Side-chain recognition between a nanobody and a cyclin domain protein

The target is a cyclin C-terminal domain-containing protein: MDTLTLARFFCEMSLMEMDLVEERGSLLASACLLLALISKDLGGWCPTLQFHSGYRTSDLAPVVRKLYEMLLAPADDKLRAIRNKYSHKVFFEVASLPLVDADILEKALSQ

The starting binder is a nanobody: EVQLVESGGGVVQPGGSLRLSCVASRITIRNKIMAWYRQTPGNQRDWLATIYPTGRTNYADSVKGRFTVSRDNAKNTVYLQMNSLRPEDTALYYCRDWAYDYWGQGTLVTVSS

Backbone model:
């Protein structure tokens, strides 16, 4: 499923950023999934995800914002390698998807 | 530590224009997403505009075509040019380091006859 693959791509990219790697792993993983859901226009953080994760959208929003900004930054060799991996068809070419616009993200995170 | 200082607010007639400034210190805005918000009493802060490090911009529908956000990385400053102002634009205007939830203290804009 390309949505989970997109979330995995965001998680691998996030491990290269010091400000994000210090976050609790469950929080970071949830933020990556939320950004993937928003990016695929599959809604936001539904009640089921809130129940099972223990996080509300408001808990995730700060990490999602940092993740989004990190994804815009110029890539180094490690980031390029991750992007190359997720550009293959076995990974649904998810690295080739354009990032969602900030206004869409603002609406989704302000719920 | 991090400081964002908004200025340029004031009283203006409907149809008028104002230019707001946001000077950052203790951070460098060159690689940051910067944003403008506004707030009326008793309400949440409303997003207005975002400007990317590349200079790309996005706007809320309520201000699109009337407001223009820009940046000057050498001066560590973000601007909001507000044209065709309406009474509904009366608010406290905030600058934000979008990713890190750093806010200024705001600058007041009043649009009235």
């Amino acid at each position: 499923m390309d949505t989970l693959t997109l979330a995995r791509f965001f998680c691998e990219m996030s491990l290269m950023e010091m400000d994000l790697v210090e976050e609790r792993g469950s929080l970071l993983a949830s933020a990556c999934l939320l950004l993937a859901l928003i990016s695929k226009d599959l809604g936001g953080w539904c009640p089921t995800l809130q129940f099972h994760s223990g996080y509300r959208t408001s808990d995730l929003a700060p990490v999602v914002r940092k993740l989004y900004e990190m994804l815009l930054a110029p890539a180094d060799d490690k980031l390029r390698a991750i992007r190359n991996k997720y550009s293959h068809k076995v990974f649904f070419e998810v690295a080739s998807l354009p990032l969602v616009d900030a206004d869409i993200l603002e609406k989704a995170l302000s719920q | 530590e991090v400081q964002l200082v908004e200025s340029g607010g004031g009283v203006v007639q409907p149809g008028g224009s104002l230019r707001l400034s946001c000077v950052a210190s203790r951070i460098t805005i060159r690689n940051k997403i910067m944003a403008w918000y506004r707030q009326t009493p008793g309400n949440q802060r409303d997003w207005l505009a975002t400007i990317y490090p590349t200079g790309r911009t996005n706007y809320a529908d309520s201000v699109k075509g009337r407001f223009t956000v820009s940046r000057d990385n050498a001066k560590n400053t973000v601007y909001l040019q507000m044209n065709s102002l309406r009474p509904e634009d009366t608010a406290l205007y905030y600058c934000r380091d979008w990713a890190y939830d750093y806010w200024g203290q705001g600058t007041l804009v009043t649009v009235s006859s």

The site combines the target's helical residues D19, R65, K66, Y68, E69, L72, A102, D103, L105 and E106 with its loop residues A73, P74 and D101, mixing hydrophobic surface with charges of both signs. Numbering runs sequentially along each chain and follows no antibody scheme. All structures and effects on binding are computed, and none has been tested by experiment. Each mutant is made from, and compared with, the baseline, the best design so far.

The first mutant is T50->S + Y100->F. Binder T50 in CDR2 grazes target A102, while Y100 in CDR3 hydrogen-bonds to target D19 and rests against D19 and K66. In the model, the pair seems to leave affinity lower. S50 makes no lasting contact, F100 keeps only target K66, and the binder's framework lets go of target E106. Phenylalanine lacks the hydroxyl that bonded to D19, which may explain part of the loss.

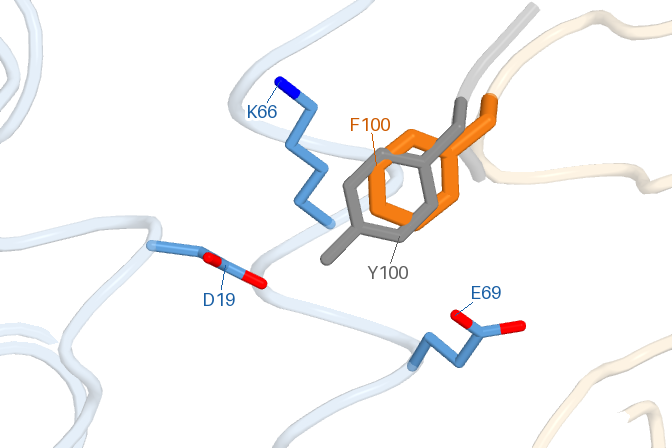
Binder Y100->F beside target D19, K66 and E69, with the old side chain gray, the new one orange and target residues blue. Here and below, any dashes link polar atoms that lie close in one sampled model; a bond that most other predictions lack is treated as absent in the text.

R96->K + Y100->H changes two CDR3 residues: R96, close to the like-charged target R65, and Y100, the partner of target D19. Introducing them sharply lowers predicted affinity. The binder cannot be placed reliably on the target, so no contacts are available to explain the result.

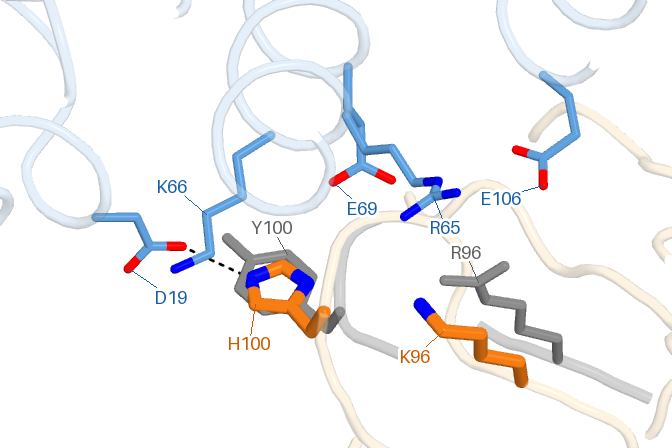
Binder R96->K + Y100->H with target D19, R65, K66, E69 and E106.

In K32->R + R56->Y, the CDR1 lysine being replaced brushes target E69, and the CDR2 arginine forms a salt bridge with target D101. Given these mutations, the binder is expected to bind better, and this mutant becomes the baseline. Both new side chains make only glancing contact. Elsewhere, binder N58 gains a hydrogen bond to target D103, R96 a salt bridge to target E106, and W98 contact with target A102. Binder Y37 and W47 release target E106, and Y52 loses its hydrogen bond to target Y68. The benefit may come from this wider rearrangement.

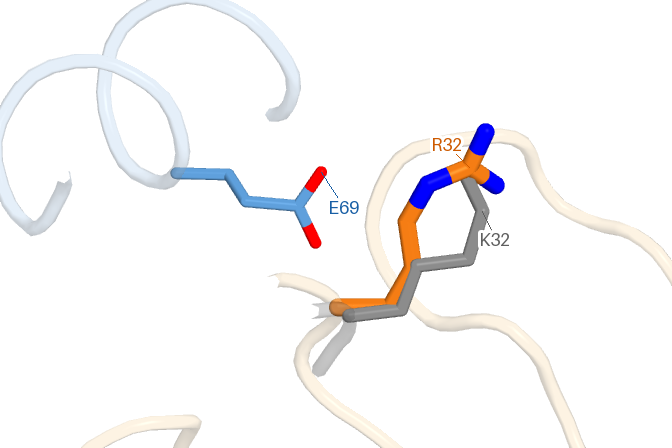
Binder K32->R beside target E69.

I33->L + Y56->R alters a CDR1 residue lying against target Y68, E69 and L72, and restores arginine where Y56 skims target D101. Predicted affinity increases relative to the baseline, and both mutations are carried forward. L33 nestles against target Y68 and A102 and keeps the backbone hydrogen bond to E69, while R56 recovers its salt bridge. Charge pairing and leucine's different branching could both contribute.

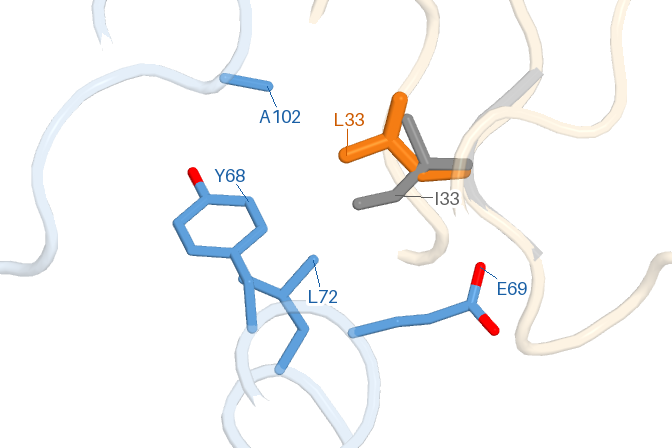
Binder I33->L among target Y68, E69, L72 and A102.

Y52->K + P53->L falls in CDR2. Binder Y52 lies against target Y68 and L72 and hydrogen-bonds to Y68 and the A102 backbone, while P53 just reaches target L72. This variant is predicted to associate far less readily than the baseline. No dependable complex emerges, perhaps because lysine cannot replace the ring's flat surface or because the loop needs proline's rigidity.

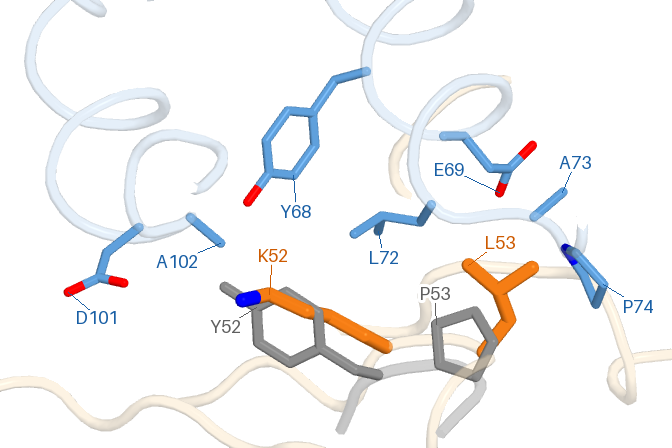
Binder Y52->K + P53->L near target Y68, L72, A73 and A102.

Consider N58->Y + R96->Y, which replaces the CDR2 hydrogen-bond partner of target D103 and the CDR3 salt-bridge partner of target E106. It greatly hurts predicted binding, and the binder's position becomes uncertain. Two bulky rings plausibly serve these acidic residues less well than an amide and a positive charge.

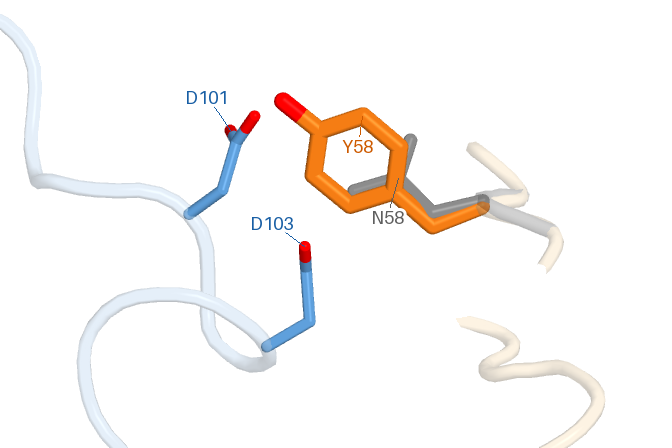
Binder N58->Y, laid onto the baseline's pose, beside target D101 and D103.

W98->K + Y100->K exchanges two CDR3 rings for lysines. W98 contacts target R65, Y68, A102 and L105 and hydrogen-bonds to E106, while Y100 engages target D19 and K66. The calculation suggests that this leaves affinity much lower. No convincing binding arrangement is found. Lost aromatic packing and added positive charge near target R65 and K66 are both likely causes.

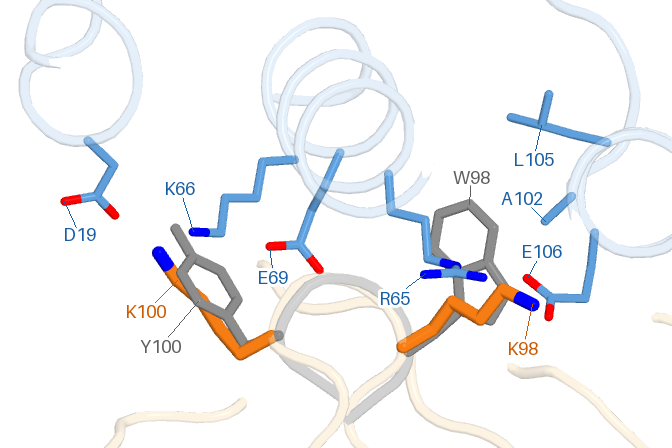
Binder W98->K + Y100->K, laid onto the baseline's pose, near target D19, R65, K66, L105 and E106.

Y52->W + P53->V enlarges the ring that meets target Y68, L72 and A102, and replaces the proline at the edge of L72. Introducing the pair lowers computed affinity steeply, leaving no trustworthy placement. Tryptophan may be too large and lacks tyrosine's hydroxyl, though the loss of proline could equally be responsible.

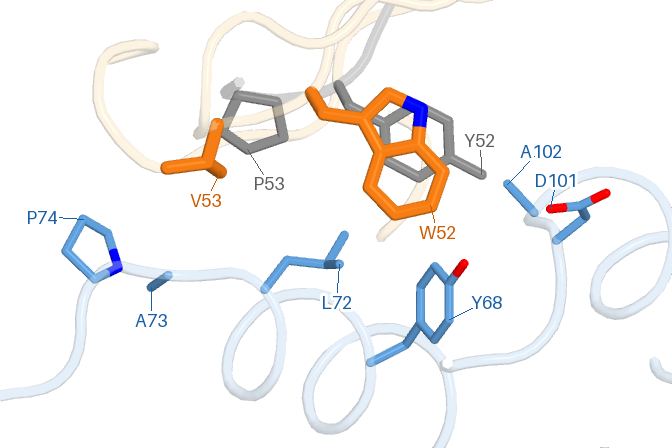
Binder Y52->W + P53->V near target Y68, L72, P74 and A102.

Y52->F + Y100->W replaces the tyrosine that hydrogen-bonds to target Y68 and A102 and the one that bonds to target D19. With these mutations, the binder is expected to bind far worse. F52 still rests on target L72 and A102, and W100 on target D19 and K66, but their hydrogen bonds are gone, as is that from binder N58 to target D103. Aromatic packing alone appears insufficient at one or both positions.

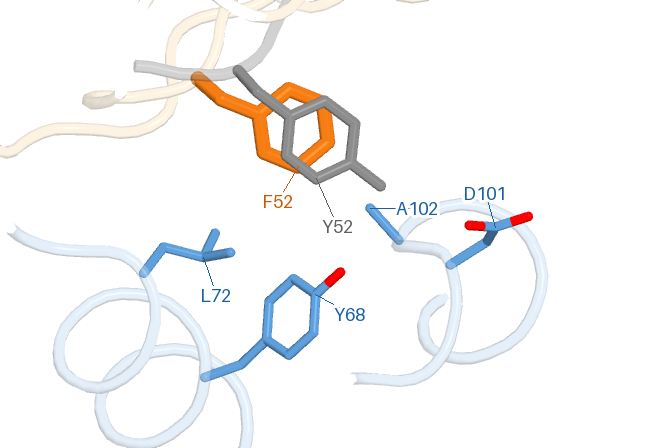
Binder Y52->F with target Y68, L72, D101 and A102.

L33->E + P53->N puts polar side chains where leucine meets target Y68 and A102 and proline grazes target L72. Modelled affinity falls far below the baseline's, and the geometry of the complex is unresolved. A carboxylate would probably be costly to bury here, especially beside target E69.

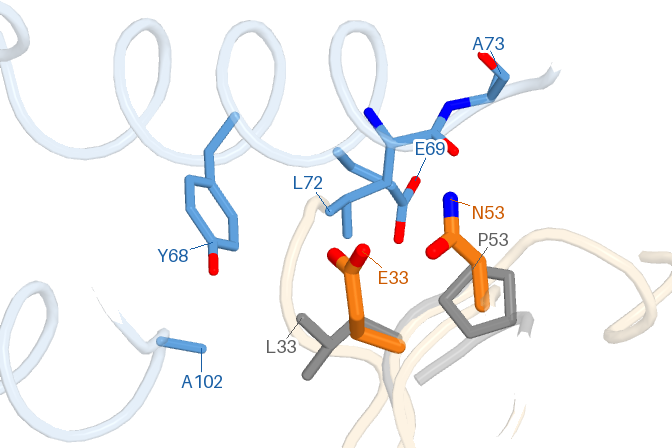
Binder L33->E + P53->N, laid onto the baseline's pose, near target Y68, E69, L72 and A102.

Y52->F + R56->W removes the hydroxyl directed at target Y68 and A102, along with the charge paired with target D101. The variant is predicted to associate much less readily. It has no reliable docked position, possibly because CDR2 gives up two neighbouring polar anchors at once.

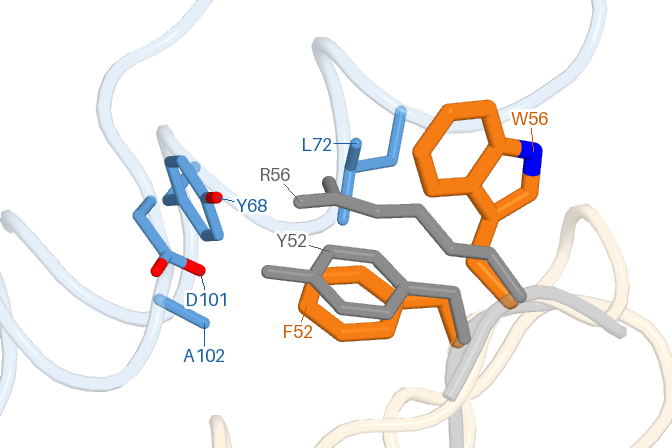
Binder Y52->F + R56->W with target Y68, L72, D101 and A102.

Take R96->T + Y100->K, at the CDR3 residues that bridge to target E106 and hydrogen-bond to target D19. It does great harm to predicted binding. T96 has no persistent contact, and K100 only brushes target K66 and E69. Threonine seems too short to reach E106, and lysine fails to pair with D19, perhaps deterred by target K66.

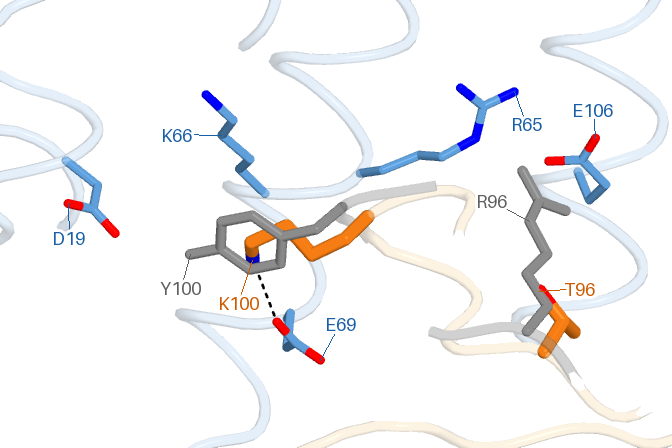
Binder R96->T + Y100->K with target D19, R65, K66, E69 and E106.

L33->F + D97->S enlarges the leucine against target Y68 and A102 and removes a CDR3 negative charge near target E69. It would seem from the model that affinity ends up far lower. F33 actually extends its packing to target E69 and L72, while S97 makes no stable contact and binder R96 loses its bridge to target E106. The ring may displace the binder, or D97 may support the shape of CDR3 despite its apparent repulsion.

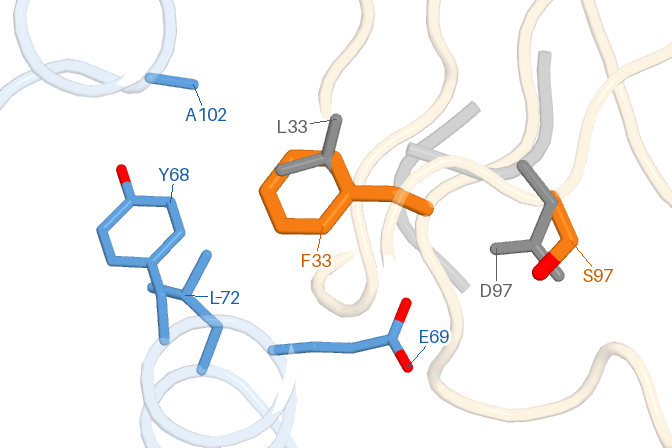
Binder L33->F + D97->S with target Y68, E69, L72 and A102.

Y52->D + Y100->L replaces the tyrosine facing target Y68, L72 and A102 and the one facing target D19 and K66. Introducing both lowers predicted affinity. D52 scarcely reaches target L72 and L100 disengages, which probably accounts for the decline. Binder N58 and R96 also lose their bonds, while framework Y37 and W47 return to target E106. The contacts do not clearly explain why this costs less than the more conservative Y52->F + Y100->W.

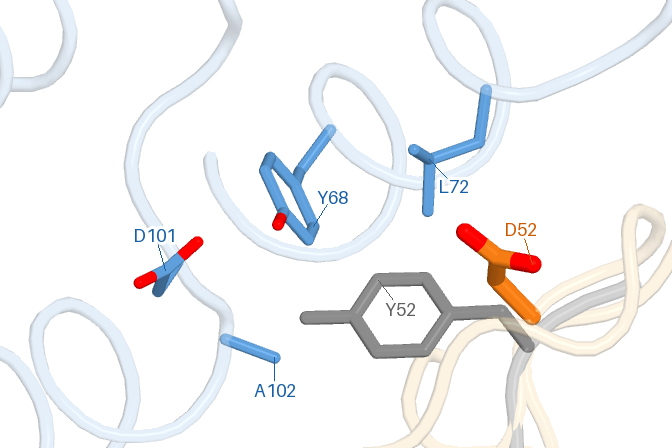
Binder Y52->D with target Y68, L72, D101 and A102.

R32->Y + R56->K changes one arginine that skims target E69 and another that pairs with target D101. Given these mutations, the binder is expected to bind worse. Y32 settles against E69 and K56 keeps the salt bridge, but binder N58 and R96 lose their bonds to target D103 and E106 as framework Y37 takes up E106. These indirect losses may outweigh the local gain.

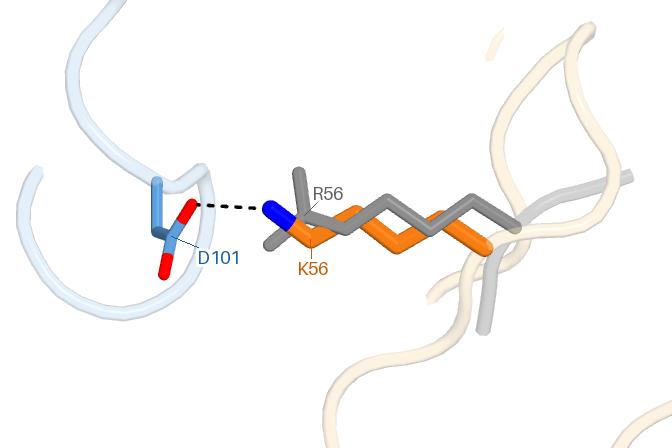
Binder R56->K beside target D101.

I29->V + T54->L alters a CDR1 and a CDR2 residue, neither in sustained contact with the target. Predicted affinity increases, and this mutant becomes the baseline. V29 stays off the interface, but L54 now leans on target P74. Binder N31 also reaches P74, P53 meets target A73 and L33 adds packing against target E69, though W98 loses its packing against target E106. Leucine probably extends the hydrophobic interface onto the target's loop, but a contribution from V29 cannot be excluded.

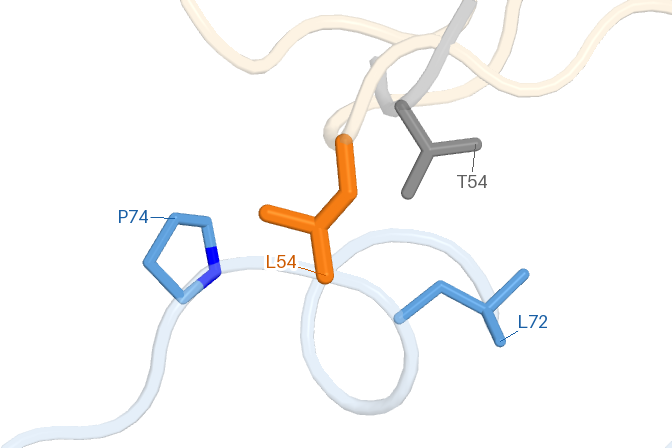
Binder T54->L beside target L72 and P74.

R32->K + L33->H restores the original lysine at the fringe of target E69 and replaces the leucine lying against target Y68, E69 and A102. This variant is predicted to associate far less readily than the baseline, and its orientation cannot be established. Polar histidine may suit the hydrophobic contact poorly, although the reversion could also matter.

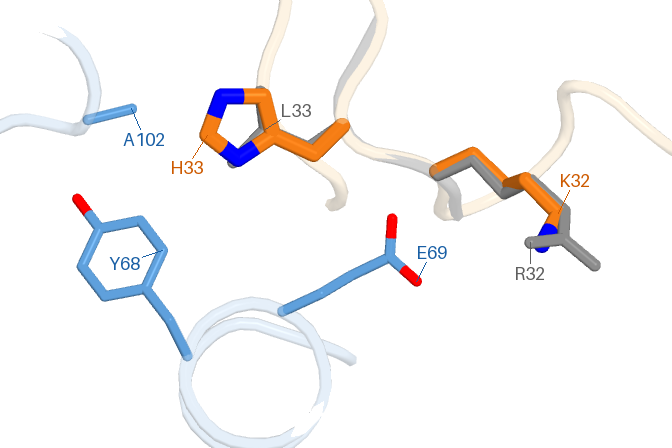
Binder R32->K + L33->H, laid onto the baseline's pose, near target Y68, E69 and A102.

The best design overall carries I29->V + K32->R + I33->L + T54->L. Its interface is modelled with confidence, and it is predicted to bind far better than the starting nanobody.

Its sequence is: EVQLVESGGGVVQPGGSLRLSCVASRITVRNRLMAWYRQTPGNQRDWLATIYPLGRTNYADSVKGRFTVSRDNAKNTVYLQMNSLRPEDTALYYCRDWAYDYWGQGTLVTVSS

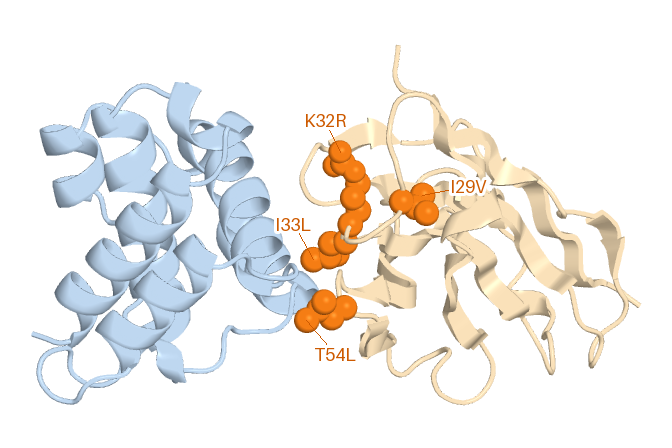
The final complex, with the target pale blue, the binder pale orange and side chains that differ from the start as orange spheres.

The predictions favor a binder that covers the target's hydrophobic surface and pairs with the acidic residues around it. At the centre, binder L33, Y52 and W98 together cover target Y68, L72, A102 and L105. Position 33 appears to suit a medium-sized aliphatic side chain, and positions 52 and 98 rings that also hydrogen-bond. Binder P53 and a hydrophobic L54 extend the packing to target A73 and P74. At the rim, the favored binder residues are R56 for target D101, N58 for target D101 and D103, R96 for target E106, and Y100, with its hydroxyl, for target D19.

The predictions disfavor polar or aromatic residues at binder position 33, lysines in place of the interface rings, and replacement of Y52, P53, R96 or Y100, even by close relatives. Because the mutations come in pairs, these single-position preferences remain inferences. Extra packing or relief of a like charge is best judged across the whole interface, since neither improves predicted binding in mutants that also lose the salt bridge between binder R96 and target E106.